# Nanobody designs against the UPF0235 protein TVNIR_1335 from Thioalkalivibrio

Target sequence: MTAAPLPRLLQVRVKPGARVSELRPGDDGTWIARVKAPPVDGRANDELVALIARQFGVARRQIRIRRGASGRSKWVEVAD

Starting nanobody, numbered sequentially along the chain: EVQLVESGGGLVQAGGSLRLSCVASGITVRDSTLAWYRQPPGNERDWVATIRRSTLYYADSVKGRFTVSRDNAKNTLYLQMNSLEPEDTATYYCWDIGRRIWGQGTLVTVSS

None of these binders has been made or tested, so every structure and binding effect is a computed prediction.

## Asp96→Asn/Arg99→Lys

Is Asp96→Asn/Arg99→Lys predicted to be better than the starting nanobody, worse, or a tie? Much worse, so the start remains the working design.

Both residues lie in the binder's CDR3 loop. Asp96 only grazes target Ala4, while Arg99 rests against it and hydrogen-bonds to the backbone of target Thr2. The variant has no reliable placement on the target. Lysine keeps the charge but lacks arginine's broad hydrogen-bonding tip, which may matter, though the lost charge at 96 could also be responsible.

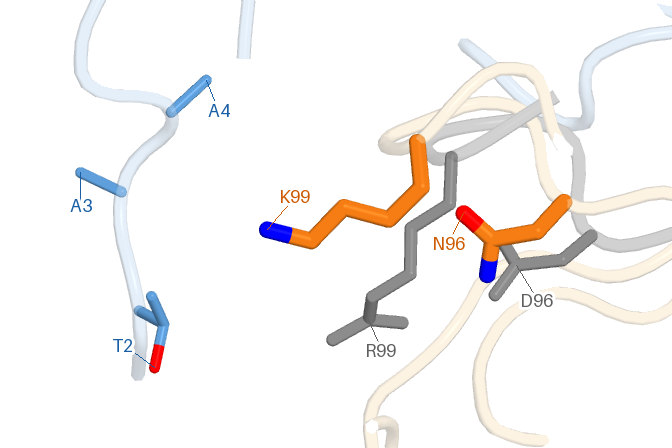
Asp96→Asn/Arg99→Lys beside target Thr2, Ala3 and Ala4, with old side chains gray, new ones orange and target residues blue. These views use one predicted model apiece and draw its polar contacts as dashes; a bond that most other predictions lack is treated as absent in the text.

## Thr28→Ile

Does Thr28→Ile reduce the binder's predicted affinity? No, it stays about level, and the working design is unchanged.

Thr28, in CDR1, has no consistent contact here. Isoleucine lies against target Met1, but covering a residue at the probably mobile end of the chain seems to earn little.

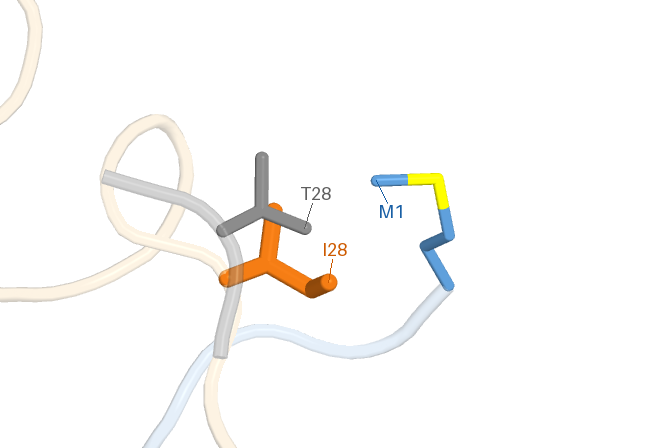
Thr28→Ile beside target Met1.

## Tyr57→Lys

Could Tyr57→Lys give the binder a tighter hold? No, the predicted hold is far looser.

The binder's Tyr57, in CDR2, leans on target Arg54 and Gly57 at the end of a helix. With lysine, no dependable binding position emerges. A positive charge near target Arg54 is a plausible cause.

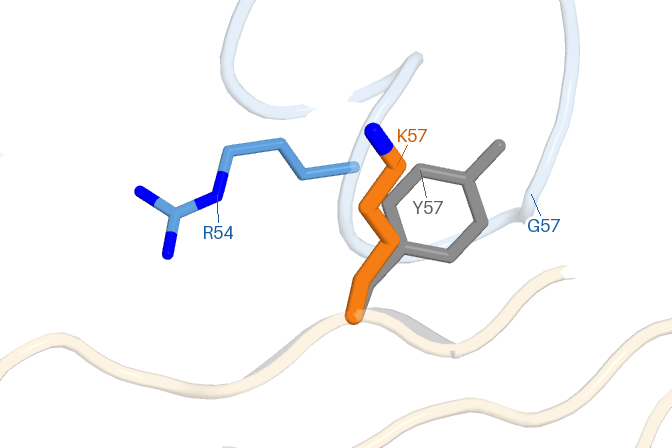
Tyr57→Lys, overlaid on the earlier pose, with target Arg54 and Gly57.

## Arg52→Tyr/Tyr57→Trp

Relative to the working design, is Arg52→Tyr/Tyr57→Trp expected to bind more tightly or more loosely? Much more loosely.

Arg52, also in CDR2, lies against target Leu6 and Gly57, and Tyr57 touches that same glycine. The variant cannot be placed with confidence. Two bulky rings may crowd this spot, although neither mutation can be blamed separately.

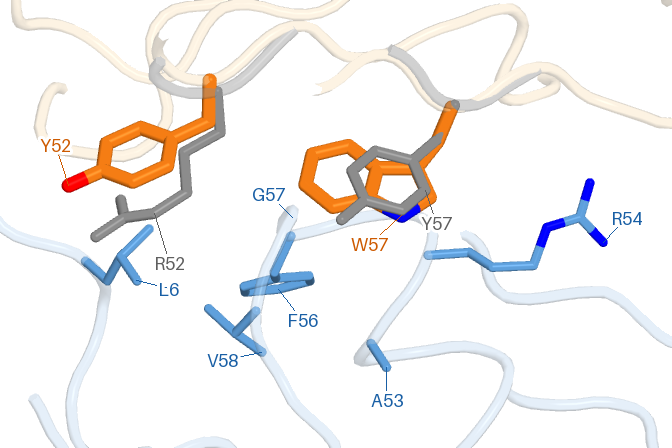
Arg52→Tyr/Tyr57→Trp, overlaid on the earlier pose, with target Leu6, Arg54 and Gly57.

## Tyr58→Asn

Does Tyr58→Asn come out better, worse or tied in predicted binding? It roughly ties and is not kept.

Tyr58, in CDR2, hydrogen-bonds to target Arg54 through its backbone, so the ring appears dispensable. Asn58 only brushes that arginine, but the binder's Lys63 also ceases to sit near it. Losing a bond and easing a repulsion may offset each other.

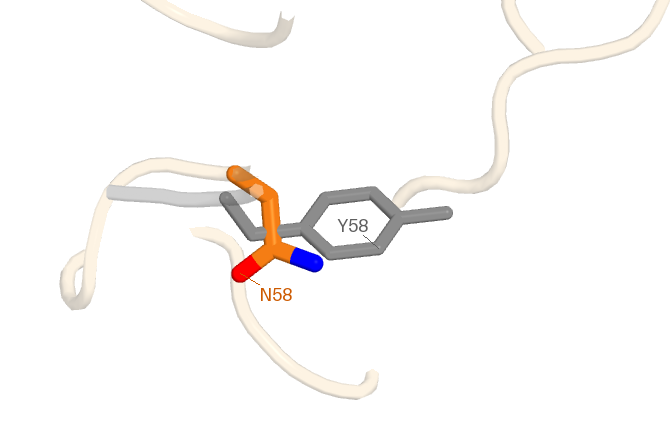
Tyr58→Asn, with no target residue near enough to draw.

## Tyr57→Glu/Arg99→Lys

Is Tyr57→Glu/Arg99→Lys predicted to reduce affinity? Yes, sharply.

The design replaces the ring lying on target Arg54 and Gly57, along with the arginine holding target Thr2 and Ala4, and it finds no clear binding position. Glutamate could in principle pair with Arg54, but any such benefit fails to rescue this combination.

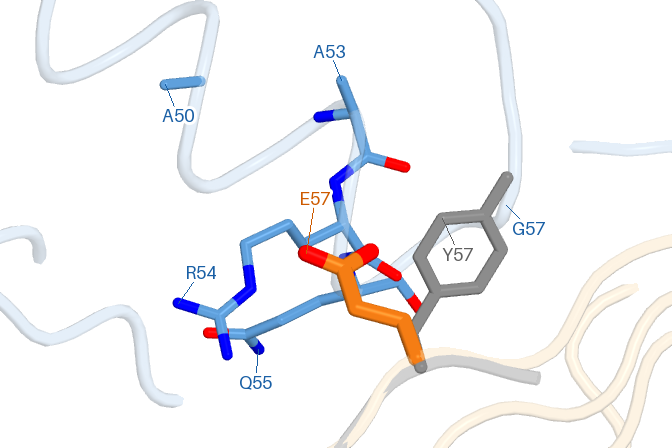
Tyr57→Glu, overlaid on the earlier pose, with target Ala53, Arg54 and Gly57.

## Thr33→Asp

Might Thr33→Asp tighten the binder's grip? No, the modelled grip is much weaker.

Thr33, in CDR1, sits against target Leu6. Aspartate removes its methyl group and brings a charge to an oily side chain. The cost of shielding that charge from water probably explains why no convincing complex forms.

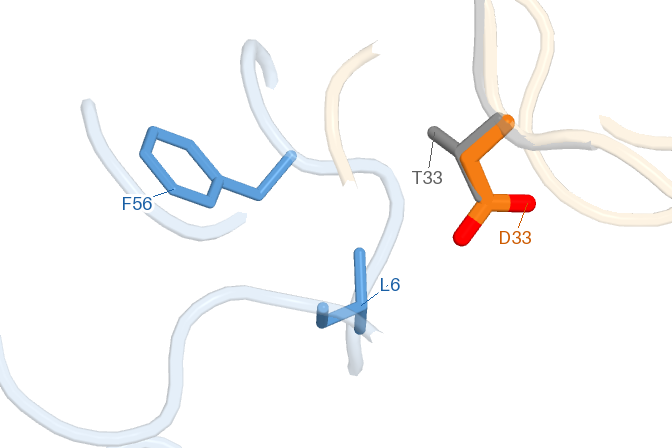
Thr33→Asp, overlaid on the earlier pose, with target Leu6 and Phe56.

## Ile97→Phe

Next to the working design, is Ile97→Phe a tighter or a looser binder in the prediction? Tighter, and it becomes the working design.

Ile97, in CDR3, touches target Pro7 and Phe56. Phenylalanine gives up Pro7 but reaches target Leu6, Trp31 and Gln55 as well as Phe56. A flat, nonpolar ring seems to fill this largely hydrophobic patch more completely. Elsewhere, the binder's Trp95 settles on target Pro25, and its Lys63 no longer sits close to target Arg54.

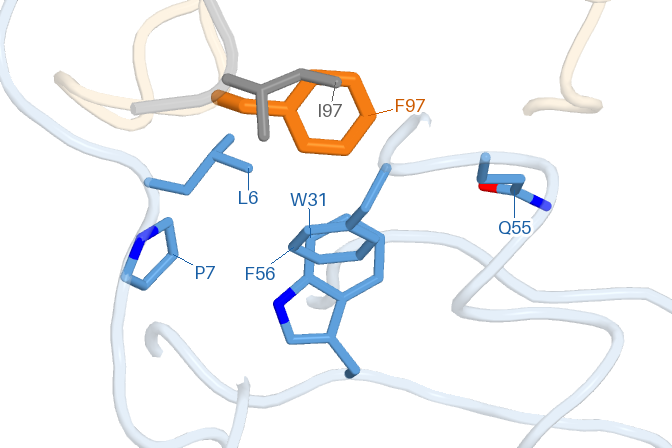
Ile97→Phe among target Leu6, Pro7, Trp31, Gln55 and Phe56.

## Thr28→Ile/Arg53→Gly

Would Thr28→Ile/Arg53→Gly be predicted as better, worse or a tie? Far worse.

In the working design, Thr28 now hydrogen-bonds to the backbone of target Met1, which isoleucine's side chain cannot do. The binder's Arg53, in CDR2, has no lasting contact. The variant's placement is uncertain. Since Thr28→Ile was tolerated earlier, glycine loosening CDR2 is a reasonable suspect, but the lost bond may count too.

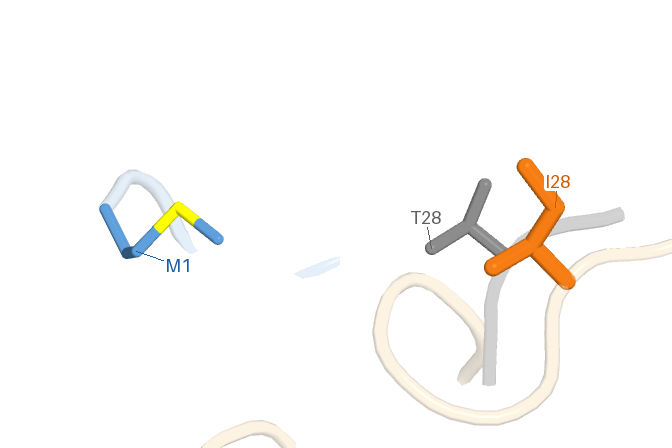
Thr28→Ile next to target Met1.

## Phe97→Tyr

Does Phe97→Tyr lower the computed affinity? Yes, by a wide margin.

Tyrosine adds only a hydroxyl to the ring nestled among target Leu6, Trp31, Gln55 and Phe56, yet no trustworthy binding position remains. The patch may have neither room nor a well-placed hydrogen-bond partner for that group.

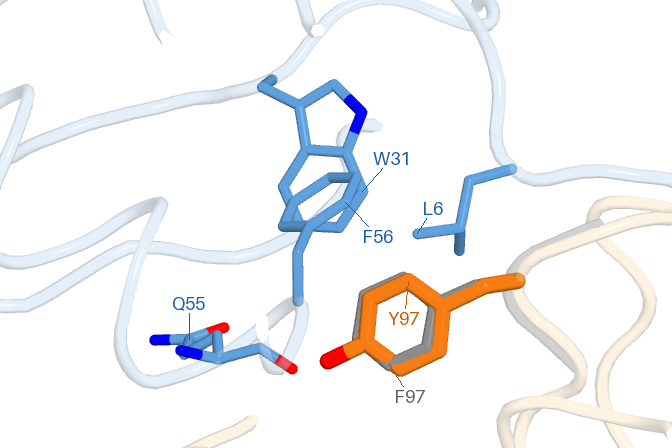
Phe97→Tyr, overlaid on the earlier pose, with target Leu6, Trp31, Gln55 and Phe56.

## Arg52→Pro/Tyr58→Arg

Could Arg52→Pro/Tyr58→Arg strengthen the hold on the target? No, a much looser hold is predicted.

Arg52 lies on target Leu6 and Gly57 and now also hydrogen-bonds to the glycine's backbone, while Tyr58's backbone bonds to target Arg54. The variant has no settled placement. Proline cannot donate a hydrogen bond and may distort CDR2, and arginine at 58 adds positive charge near Arg54. Either could be harmful.

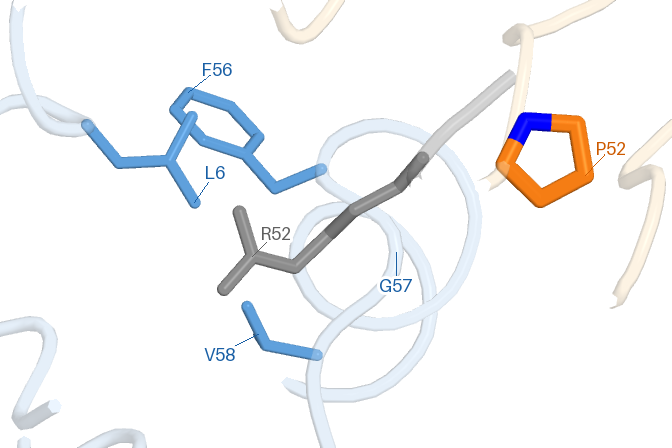
Arg52→Pro, overlaid on the earlier pose, with target Leu6, Phe56, Gly57 and Val58.

## Tyr58→Lys/Phe97→Arg

Compared with the working design, should Tyr58→Lys/Phe97→Arg bind more tightly or more loosely? Far more loosely, by prediction.

Lysine replaces the residue bonded to target Arg54, and arginine replaces the ring against target Leu6, Trp31 and Phe56. No reliable complex results. A charge in that hydrophobic patch looks especially costly, though the pairing leaves its share unknown.

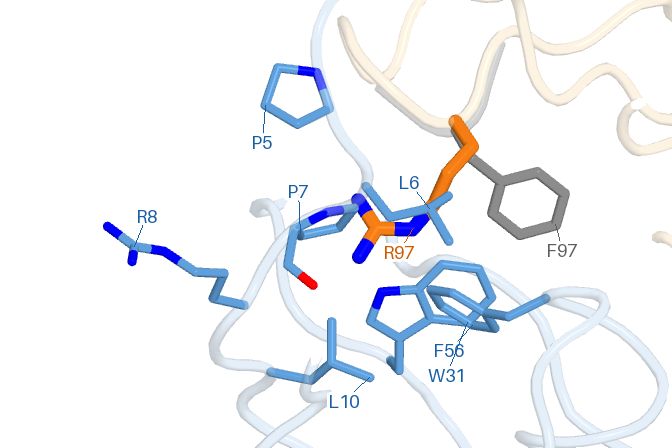
Phe97→Arg, overlaid on the earlier pose, with target Leu6, Pro7, Trp31 and Phe56.

## Gly26→Tyr

Is the predicted verdict on Gly26→Tyr better, worse or a tie? About a tie, so glycine stays.

The binder's Gly26, in CDR1, hardly reaches target Met1, and tyrosine does no more. At this edge of the interface, even a large ring apparently finds little to cover.

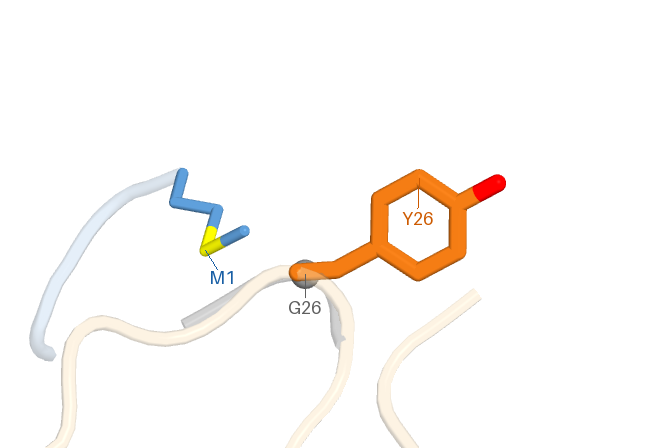
Gly26→Tyr near target Met1.

## Thr50→Tyr/Arg52→Trp

Is Thr50→Tyr/Arg52→Trp expected to cost the binder affinity? Yes, a great deal.

Thr50, in CDR2, fits against target Gln55 and hydrogen-bonds to its backbone, and Arg52 similarly holds target Gly57. With both replaced, the binder cannot be confidently positioned. The large rings probably obstruct this close approach to the helix end, but their separate effects are unknown.

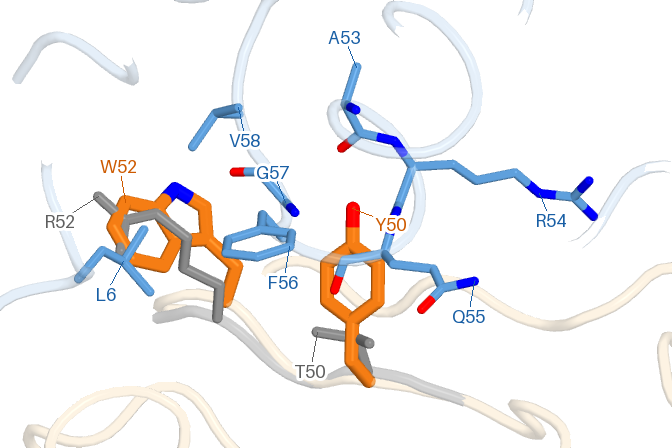
Thr50→Tyr/Arg52→Trp, overlaid on the earlier pose, with target Leu6, Gln55 and Gly57.

## Phe97→Thr/Arg99→Lys

Can Phe97→Thr/Arg99→Lys give a firmer hold? No, the predicted hold is looser.

The binder shifts to a different position. Thr97 touches target Asp27 instead of the patch around Trp31 and Phe56, and Lys99 keeps no regular contact where arginine held target Thr2 and Ala4. Together, the two mutations seem to leave CDR3 too little to anchor it in its former place.

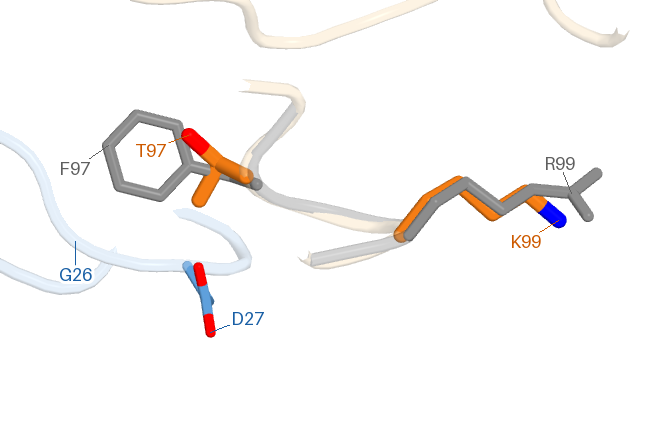
Phe97→Thr/Arg99→Lys with target Gly26 and Asp27, the earlier binder overlaid on the variant's pose.

## Thr33→Ser/Ala59→Val

Against the working design, is Thr33→Ser/Ala59→Val modelled as tighter or looser? Much looser.

Serine lacks the methyl group that Thr33 can offer target Leu6, and valine enlarges a CDR2 residue that just skims target Arg54. No clear placement survives. Aspartate at 33 also lacked that methyl, suggesting it matters, but valine may contribute here.

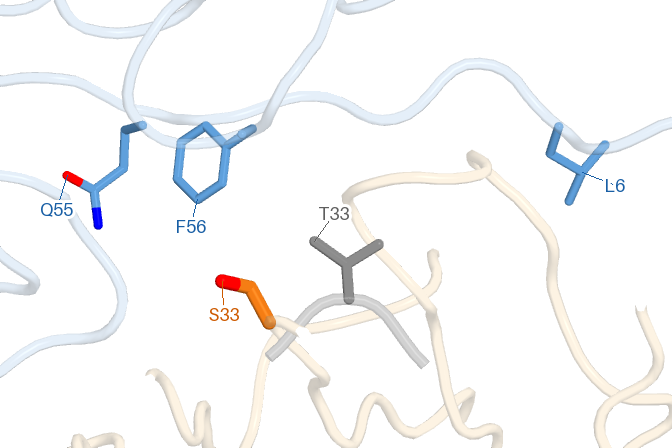
Thr33→Ser with target Leu6, Gln55 and Phe56.

## Phe97→Leu

Does Phe97→Leu rate as better, worse or tied for predicted binding? Far worse.

Leucine keeps position 97 nonpolar but removes the ring lying against target Trp31 and Phe56, and the binding position becomes uncertain. Shape evidently matters as well as oiliness. The contacts do not explain why leucine fares so poorly when its isomer isoleucine supported the starting complex.

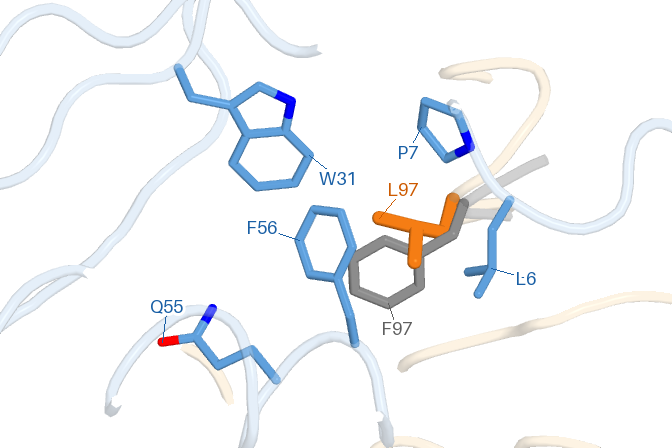
Phe97→Leu among target Leu6, Pro7, Trp31, Gln55 and Phe56.

## Gly26→Met/Phe97→Ile

Does Gly26→Met/Phe97→Ile weaken predicted binding? Yes, it does.

Met26 makes no steady contact, where glycine grazed target Met1. Ile97 retains only target Phe56, letting go of Leu6, Trp31 and Gln55, and the binder's Arg99 loses target Thr2 and Ala4. The binder gains a salt bridge from Glu44 to target Arg34 and a hydrogen bond from Arg52 to the backbone of target Ala4, but these do not compensate. The result agrees with the earlier preference for phenylalanine over isoleucine.

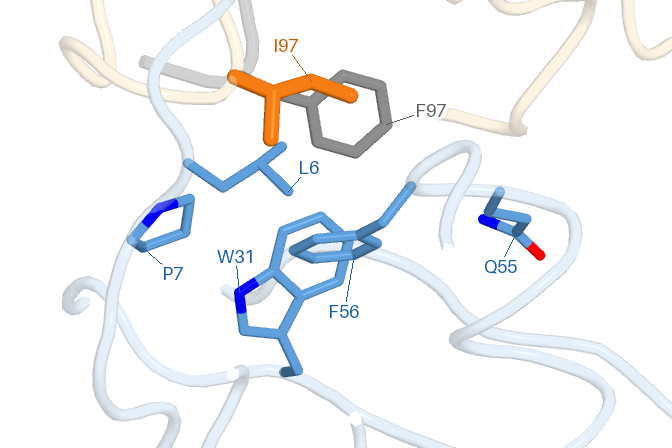
Phe97→Ile among target Leu6, Pro7, Trp31, Gln55 and Phe56.

## Asp31→Ser/Tyr57→Asn

Could Asp31→Ser/Tyr57→Asn give the binder a tighter hold? Yes, a far tighter one is predicted, and this becomes the working design.

In CDR1, Ser31 brushes target Ala3 just as aspartate did. In CDR2, Tyr57 had been touching only target Gly57, whereas Asn57 lies against target Arg54 and hydrogen-bonds to its backbone. A small, neutral amide is well suited to the exposed backbone at a helix end. That makes asparagine the likelier source of the gain, although neither mutation is tried alone.

The binder's Tyr37 also gains contact with target Arg24, and its Trp95 with target Trp31. Meanwhile Arg52 and Arg99 lose their hydrogen bonds to the target's backbone, and Lys63 moves back near target Arg54.

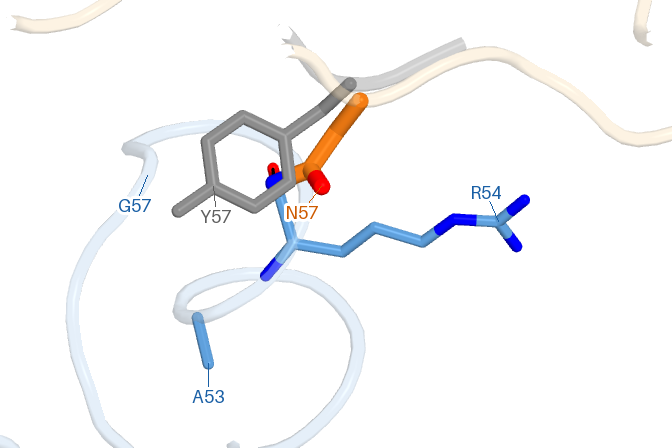
Tyr57→Asn with target Ala53, Arg54 and Gly57.

## What this target wants from a binder

The best design carries Asp31→Ser/Tyr57→Asn/Ile97→Phe. It is predicted to bind far better than the start, with a confidently modelled interface.

Final sequence: EVQLVESGGGLVQAGGSLRLSCVASGITVRSSTLAWYRQPPGNERDWVATIRRSTLNYADSVKGRFTVSRDNAKNTLYLQMNSLEPEDTATYYCWDFGRRIWGQGTLVTVSS

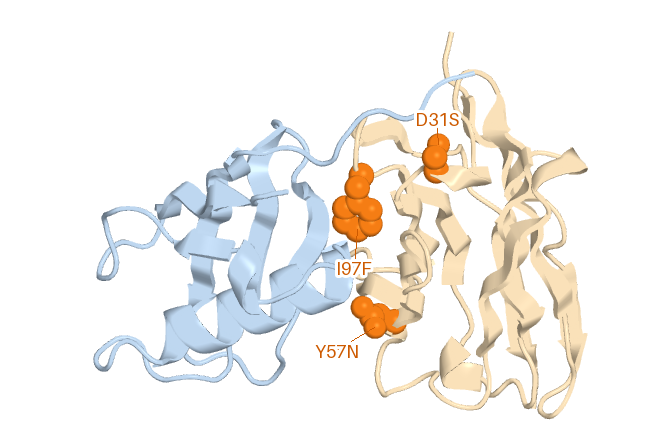
The final complex, with the target pale blue, the binder pale orange and the side chains that differ from the start as orange spheres.

The predictions favor phenylalanine at binder position 97, against target Leu6, Trp31, Gln55 and Phe56, with Thr33 also covering Leu6. At the target's helix end, they favor keeping Thr50 on Gln55 and Arg52 on Leu6, Gly57 and Val58. They also favor a small, neutral hydrogen-bonding residue at 57, with asparagine supported only in company with Ser31. Arg99, beside target Thr2 and Ala4, looks worth keeping, though it is never changed alone.

Several unvaried binder residues complete the modelled interface. Glu44 and Asp60 form salt bridges with target Arg24 and Arg54, respectively. Trp47 covers target Arg54 and Gln55, while Tyr37, Trp95 and Trp102 gather around target Pro25. Arg100 hydrogen-bonds to the backbone of target Gly26 and Thr30.

The predictions disfavor tyrosine or leucine at 97, aspartate at 33 and lysine at 57. Paired mutations also warn against bulky rings at 50 and 52 and against proline or glycine within this stretch of CDR2. Larger side chains at 26 and 28, near the target's first residue, bring no predicted gain.